Designing a minibinder against a YCII-related protein

The target was a YCII-related domain-containing protein from Sagittula.

Target sequence: MLIPEGHHLFIIDLTYVAGAEKIDLHRTAHMAFVATCLADGFILLSGPKVPRDGGVIVAVARDLAAAQARMAEDPFVIHGLVAVTYTEVDPGTRHPTLRDL

Starting binder sequence: HEEEEEEEEEAVEEDFEEFFRLVEEVLERGDEQARATAESLLYQLRRIARTASPRQARRVLRAQIEILRELLEELAQ

Predicted starting complex, target first:
């Protein structure tokens, strides 16, 4: 359901590579992108890293290219403010409360 | 099922109208950050309007409407 047949999870790590002023300028637009993606099911959750040198997005996509295409719409990516890495996960072991979440 | 689809389509149309009204107000009254946010939401909505079901589009629109309302509430202070 949240992870349809033929889809995987993507752990998307965002690390800031720009100064705080540029990040702050685009932060609200970035959070709006995240909210849109939560509403359409691409993003399952996200949050700042500890320590806060960026954030992590847990997303659902058919393949890496699809995940990358969606992240290309992120204002942080558009403006070159983050380094992005992707880990594709086939989630075989799940807590029971996450099976259909 | 047919009745549910008609109600969803009507609700989506109402939400589109509200969204555009709020975007216009943010673009008119907002600061640089608020206008950038409204423009980002508008860009994302164009993709969703072409590809999403009415139910999916409404979920996105409602989230985006709430963001715009919060921005306008902040501007009113």
């Amino acid at each position: 359901m949240l992870i349809p047949e033929g889809h995987h999870l993507f752990i998307i790590d965002l690390t800031y590579v720009a100064g705080a002023e540029k990040i702050d300028l685009h932060r609200t637009a970035h959070m709006a992108f995240v909210a849109t993606c939560l509403a359409d099911g691409f993003i399952l959750l996200s949050g700042p890293k500890v320590p806060r040198d960026g954030g992590v997005i847990v997303a659902v996509a058919r393949d890496l290219a699809a995940a990358q295409a969606r992240m290309a719409e992120d204002p942080f990516v558009i403006h070159g403010l983050v380094a992005v890495t992707y880990t594709e996960v086939d989630p075989g072991t799940r807590h029971p409360t996450l099976r259909d979440l | 099922h047919e009745e549910e689809e008609e109600e969803e389509e009507e609700a989506v149309e109402e939400d589109f109208e509200e969204f555009f009204r709020l975007v216009e107000e943010v673009l008119e009254r907002g600061d640089e950050q608020a206008r950038a946010t409204a423009e980002s939401l508008l860009y994302q909505l164009r993709r969703i309007a072409r590809t999403a079901s009415p139910r999916q589009a409404r979920r996105v629109l409602r989230a985006q409407i709430e963001i715009l309302r919060e921005l306008l509430e902040e501007l009113a202070q």

All structures and binding outcomes described here came from computation, and none was measured.

1. Gln44Val/Ile67Met gave weaker predicted binding than the starting design, which remained the running best. Neither design could be placed reliably on the target, so no contacts explained the difference.

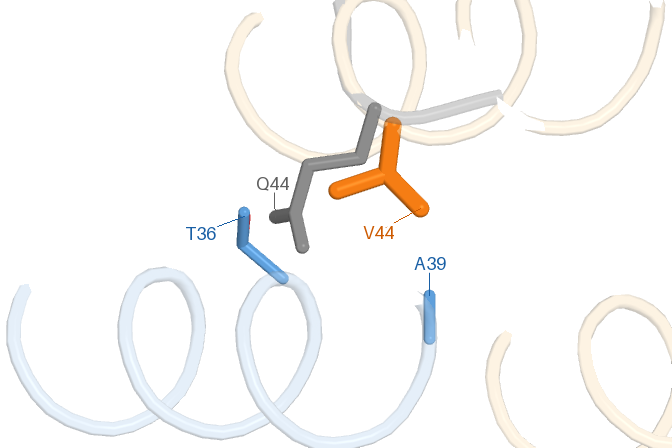
Gln44Val near target Thr36 and Ala39, with the old binder overlaid on the new pose (old side chain gray, new orange, target residues blue). Throughout, dashed lines are the polar contacts of just the one model drawn; the text follows the consensus of the predictions, so the two can differ.

2. Gln44Arg/Ile48Val, both in the binder's second helix, was inferior by the score and was discarded. The binding position was still uncertain, leaving the cause unknown.

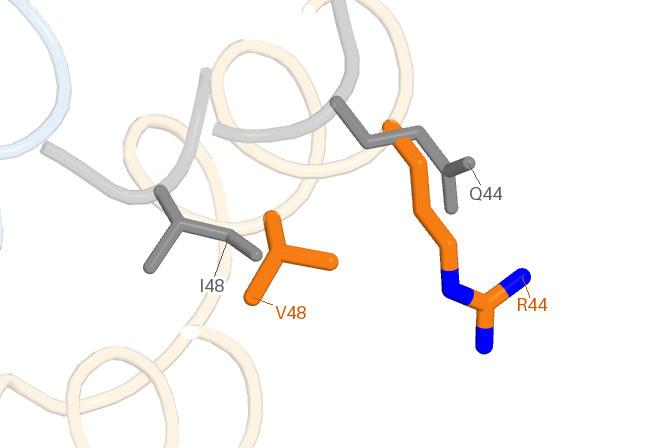
Gln44Arg/Ile48Val, with the old binder overlaid on the new pose and no target residue near enough to draw.

3. Ala36Leu made predicted binding far stronger and became the running best. The binder now took a defined position, with this second-helix leucine against target Leu25. The longer side chain probably supplied a hydrophobic anchor that alanine was too short to provide.

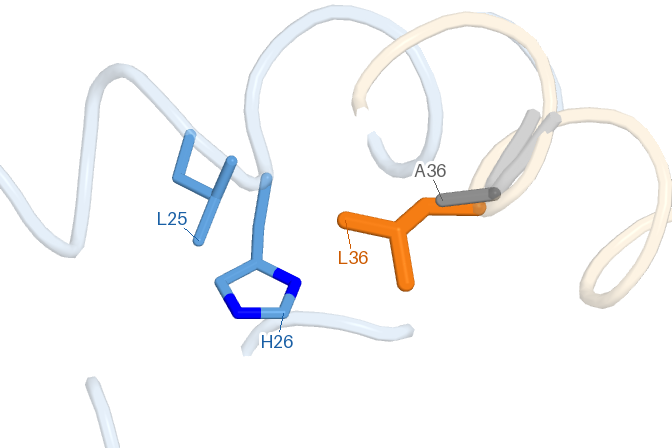
Ala36Leu beside target Leu25 and His26.

4. With Ala52Met/Ala63Val, predicted binding was again far stronger, and both changes were kept. In the binder's loop, Met52 reached target Asp40, where alanine had made no steady contact. In its third helix, Val63 rested against target Ala35 and Ala39, which alanine had only grazed. The added nonpolar bulk seemingly filled gaps, although the credit could not be divided.

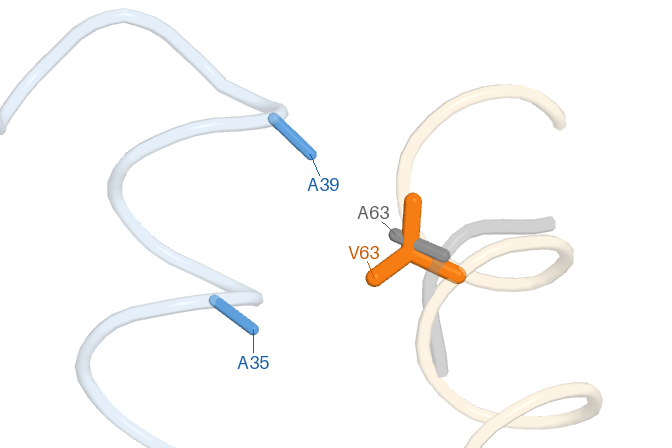
Ala63Val beside target Ala35 and Ala39.

5. Ile67Leu left predicted binding essentially unchanged, and isoleucine was retained. Both side chains lay against target Ala32, suggesting that this small nonpolar surface accepted either branching pattern.

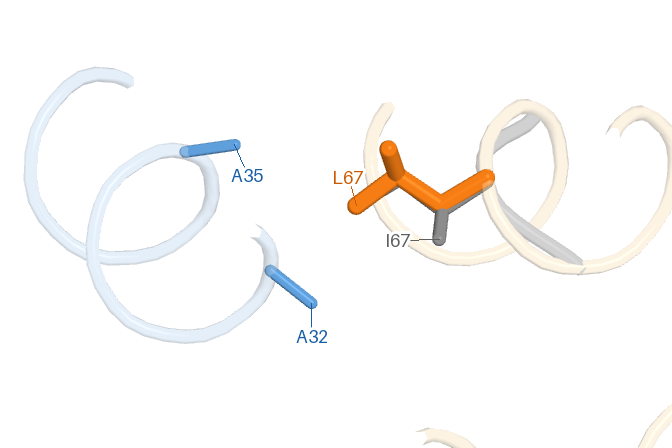
Ile67Leu beside target Ala32 and Ala35.

6. Glu8Ala/Ser40Phe proved inferior by the score and was dropped. Binder Phe40 covered target Ala32, Phe33 and Pro75, whereas serine had only brushed the surface. However, binder Tyr43 lost target Ile78, and binder Gln44 and Arg47 stopped packing against target Glu73, though Gln44 gained a hydrogen bond to it. The ring may have disturbed its neighbours, but an indirect effect of binder position 8, outside the interface, was also possible.

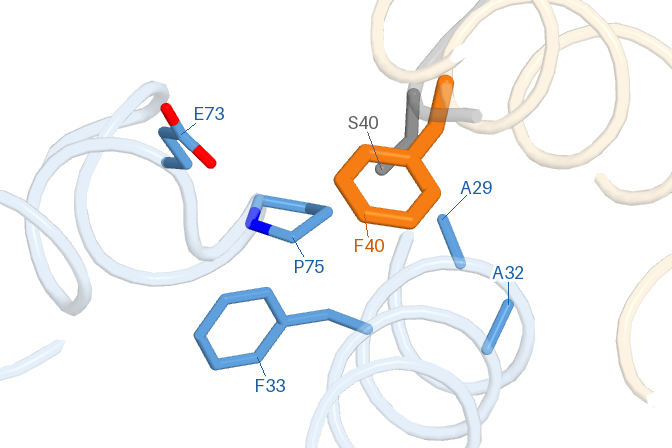
Ser40Phe among target Ala29, Ala32, Phe33, Glu73 and Pro75.

7. Glu9Ala/Ala11Glu/Gln44Leu/Gln64Met produced far weaker predicted binding and was rejected. The first two changes, in the binder's first helix, made no steady target contact. Binder Leu44 added packing with target Phe33 but set a nonpolar group against target Glu73, while binder Met64 replaced a hydrogen bond to target Thr36 with packing. The poor match beside the carboxylate was one possible cause.

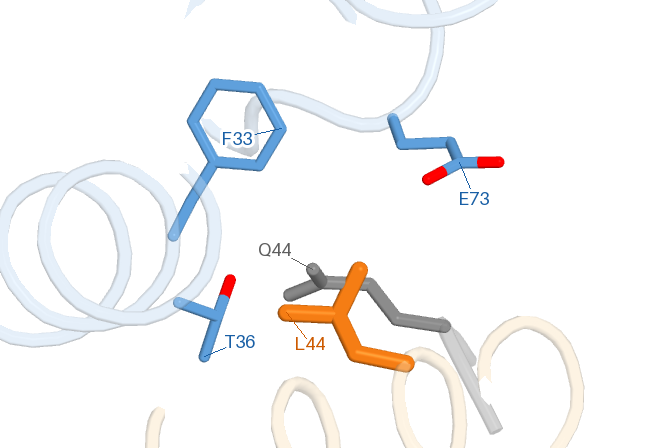
Gln44Leu beside target Phe33, Thr36 and Glu73.

8. Leu36Ile/Arg47Ile/Gln64His/Leu71Ala was far inferior by the score and was not kept. Binder Ile36 still met target Leu25, and binder His64 preserved the hydrogen bond to target Thr36. Replacing binder Arg47 removed salt bridges to target Asp40 and Glu73, which plausibly outweighed relief from the like charge of target Arg70. Binder Thr37 also lost its hold on target Ala29, and binder position 71 its faint contact with target Thr28.

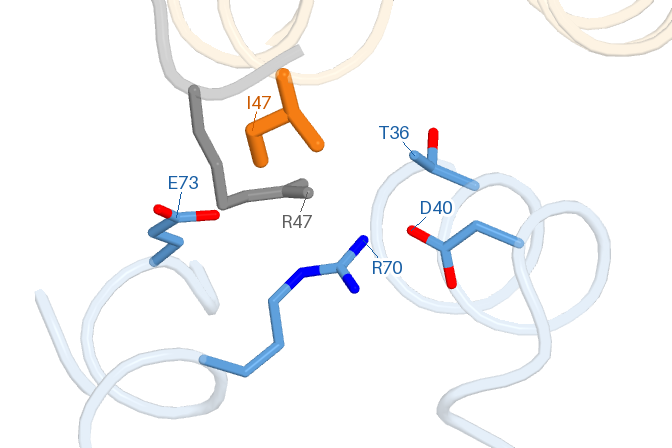
Arg47Ile among target Thr36, Asp40, Arg70 and Glu73.

9. Met52Lys weakened predicted binding, so methionine stayed. It had lain against target Asp40, whereas lysine scarcely reached that residue and formed no salt bridge. Close packing apparently mattered more at this loop position than a complementary charge.

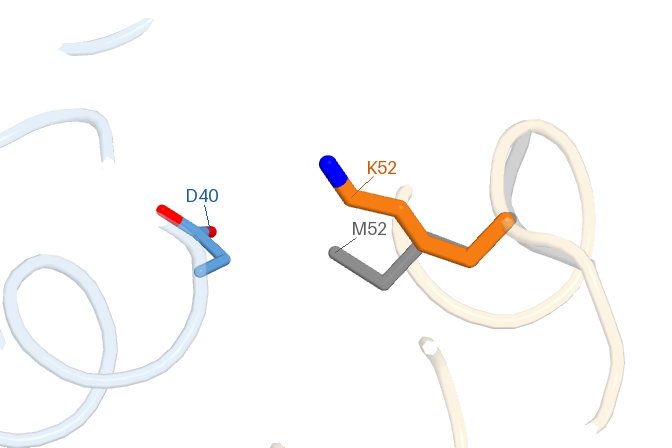
Met52Lys beside target Asp40.

10. After Leu41Asn/Val63Ala, predicted binding was far weaker, and the running best stood. Polar Asn41 of the binder only skimmed target Ala32, which leucine had covered. Binder Ala63 lost target Ala39 and hardly reached target Ala35. Both changes withdrew nonpolar cover from the target's exposed alanines, a likely reason for the decline.

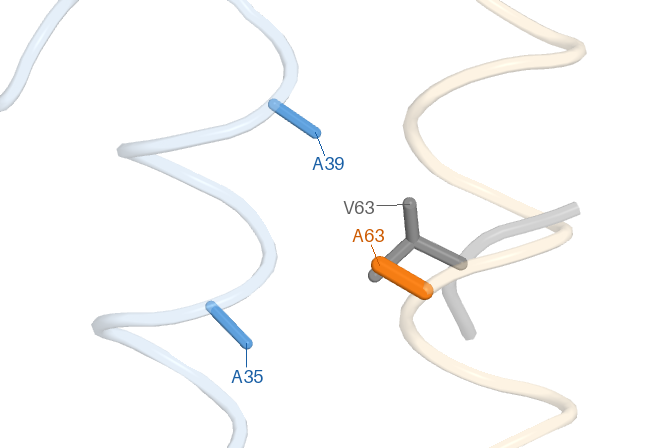
Val63Ala beside target Ala35 and Ala39.

11. Glu32Thr/Leu36Glu/Arg59Lys/Val60Thr was far inferior by the score and was discarded. The binder no longer had a dependable position. Previously, its Glu32 and Leu36 had met target Leu25, its Arg59 had hydrogen-bonded to the backbone of target Ala39, and its Val60 had rested on target Ala39 and Asp40. Given step 3, placing a charge at the Leu36 anchor was a reasonable, though unisolated, explanation.

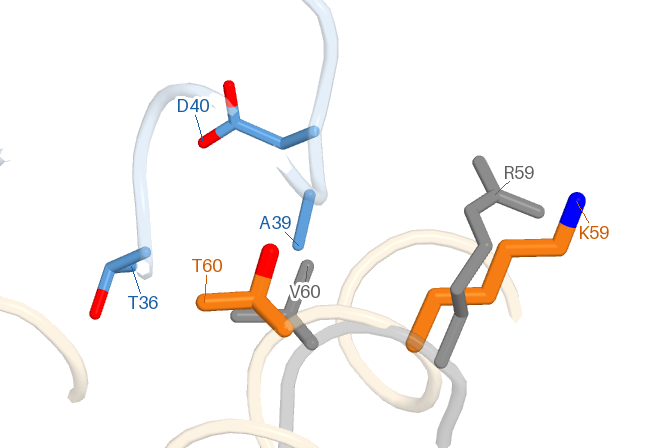
Val60Thr and Arg59Lys near target Thr36, Ala39 and Asp40, with the variant overlaid on the earlier design's pose.

12. Gln33Ser/Ser40Phe/Tyr43Ser/Arg50Asn strengthened predicted binding and became the running best. Binder Ser33 hydrogen-bonded to the backbone of target Leu25, replacing glutamine's contacts with that residue and target Thr28. Binder Phe40 again covered target Ala32, Phe33 and Pro75, and binder Gln44 gained a hydrogen bond to target Glu73, though binder Arg47 lost its salt bridge to target Asp40. Binder Ser43 gave up tyrosine's contacts, and position 50 remained outside the interface. Removing the tyrosine may have helped accommodate phenylalanine, which would explain the contrast with step 6, but other changes differed too.

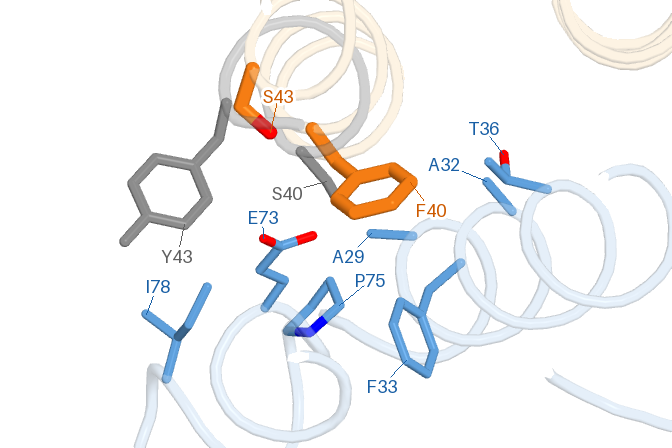
Ser40Phe and Tyr43Ser near target Ala32, Phe33, Glu73, Pro75 and Ile78.

13. Glu32Tyr/Phe40Trp/Gln44Arg/Leu71Met left predicted binding far weaker and was rejected. Binder Tyr32 stayed on target Leu25, Trp40 added contacts with target Thr36 and the Glu73 backbone, and Met71 reached target Thr28 and Met31. Binder Arg44 exchanged the hydrogen bond to target Glu73 for a salt bridge with target Asp40, close to positively charged target Arg70. Repulsion or crowding may have contributed, but the added contacts left so large a decline poorly explained.

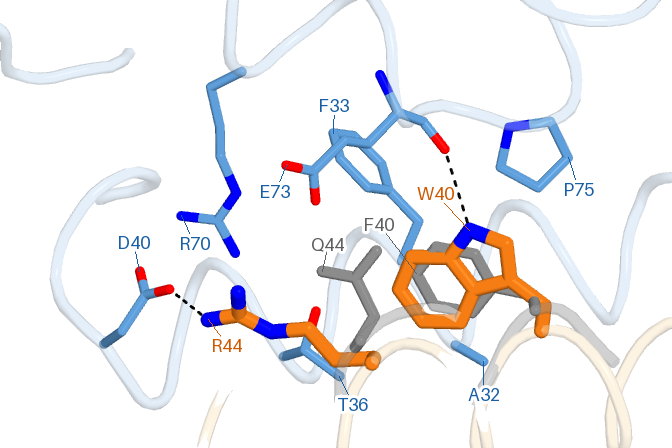
Phe40Trp and Gln44Arg near target Phe33, Thr36, Asp40, Arg70 and Glu73.

14. Leu45Arg/Gln64Ala was superior by the score, and both changes were carried forward. Neither new side chain steadily touched the target, and binder position 64 lost its hydrogen bond to target Thr36. Elsewhere, binder Leu41, Gln56 and Val60 gained packing against target Ala32, Asp40 and Thr36, respectively, while binder Val63 left target Ala39. The benefit was probably indirect, perhaps from the helices settling differently.

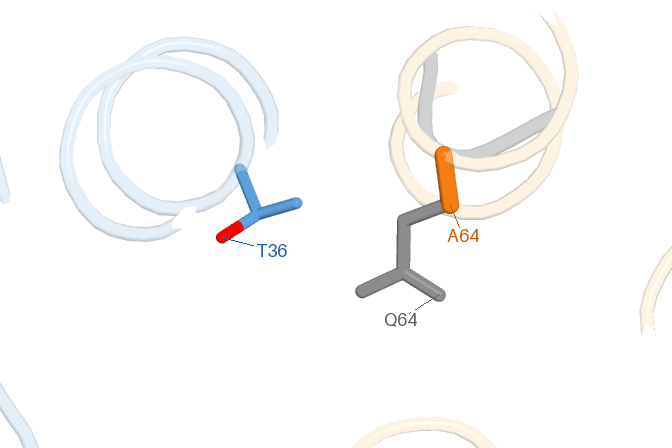
Gln64Ala beside target Thr36.

15. For Glu32Met/Gln44Phe/Ile67Met/Leu71Ile, predicted binding was weaker, and the running best was retained. The binder's methionines kept the existing contacts with target Leu25 and Ala32, while its Ile71 fell away from target Thr28. Binder Phe44 lay against target Thr36 but could not replace glutamine's hydrogen bond to target Glu73, a plausible contributor.

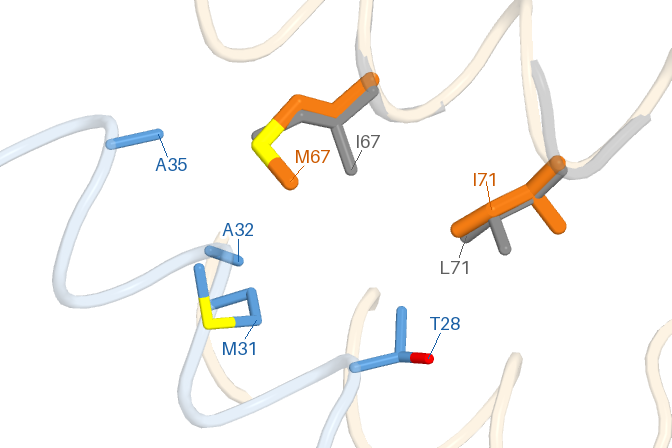
Ile67Met and Leu71Ile near target Thr28, Met31, Ala32 and Ala35.

16. Leu41Lys/Met52Gln gave far weaker predicted binding and was dropped. The binder could no longer be placed reliably. Its Leu41 had covered target Ala32 and its Met52 had met target Asp40, so, as in steps 9 and 10, polar replacements seemed ill suited to these packing roles.

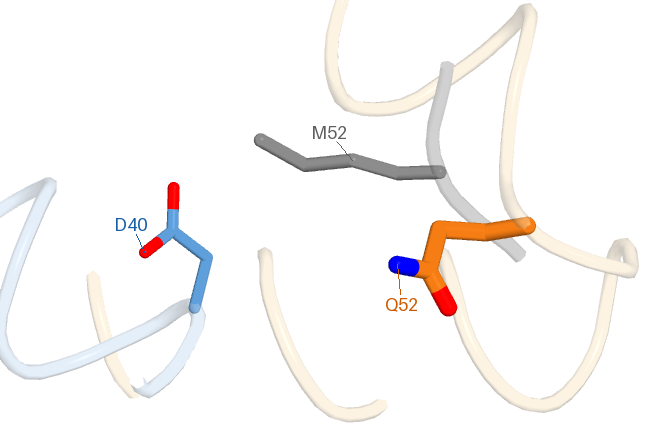
Met52Gln beside target Asp40.

The best design overall came from step 14. It had a confidently modelled interface and far stronger predicted binding than the starting design.

Final binder sequence: HEEEEEEEEEAVEEDFEEFFRLVEEVLERGDESARLTAEFLLSQRRRIANTMSPRQARRVLRVAIEILRELLEELAQ

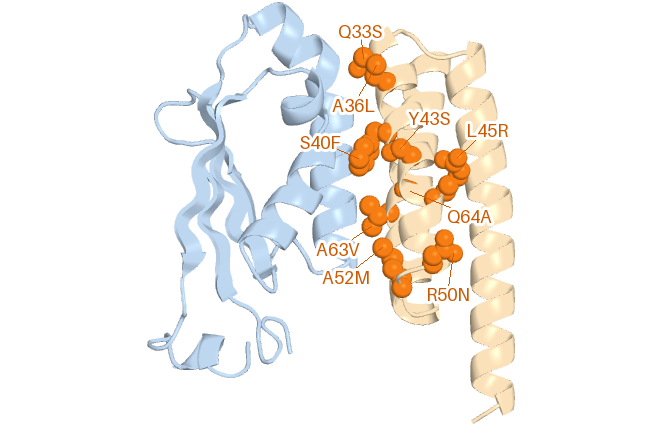
The final complex, with the target pale blue, the binder pale orange and side chains that differ from the start shown as orange spheres.

The predictions favored nonpolar side chains on the binder's second and third helices, laid along the target's helical face. Leu36, against target Leu25 and His26, had the clearest individual support. Leu41 and Ile67 covered target Ala32, with leucine equally acceptable at 67, while Val60 and Val63 spanned target Ala35, Thr36, Ala39 and Asp40. In the loop, methionine was preferred at 52. Phe40 suited target Ala32, Phe33 and Pro75, but was favored only alongside other changes, including a smaller residue at 43.

Polar contacts completed the modelled interface. Binder Gln44 and Arg47 engaged target Glu73, and binder Thr37, Gln56 and Arg59 hydrogen-bonded to the backbones of target Ala29, Asp40 and Ala39, respectively. Although most evidence came from combined changes, the predictions argued against charged or polar residues at binder positions 36, 41 and 52, shrinking Val63, replacing Gln44 or Arg47, and adding bulk merely to gain contacts.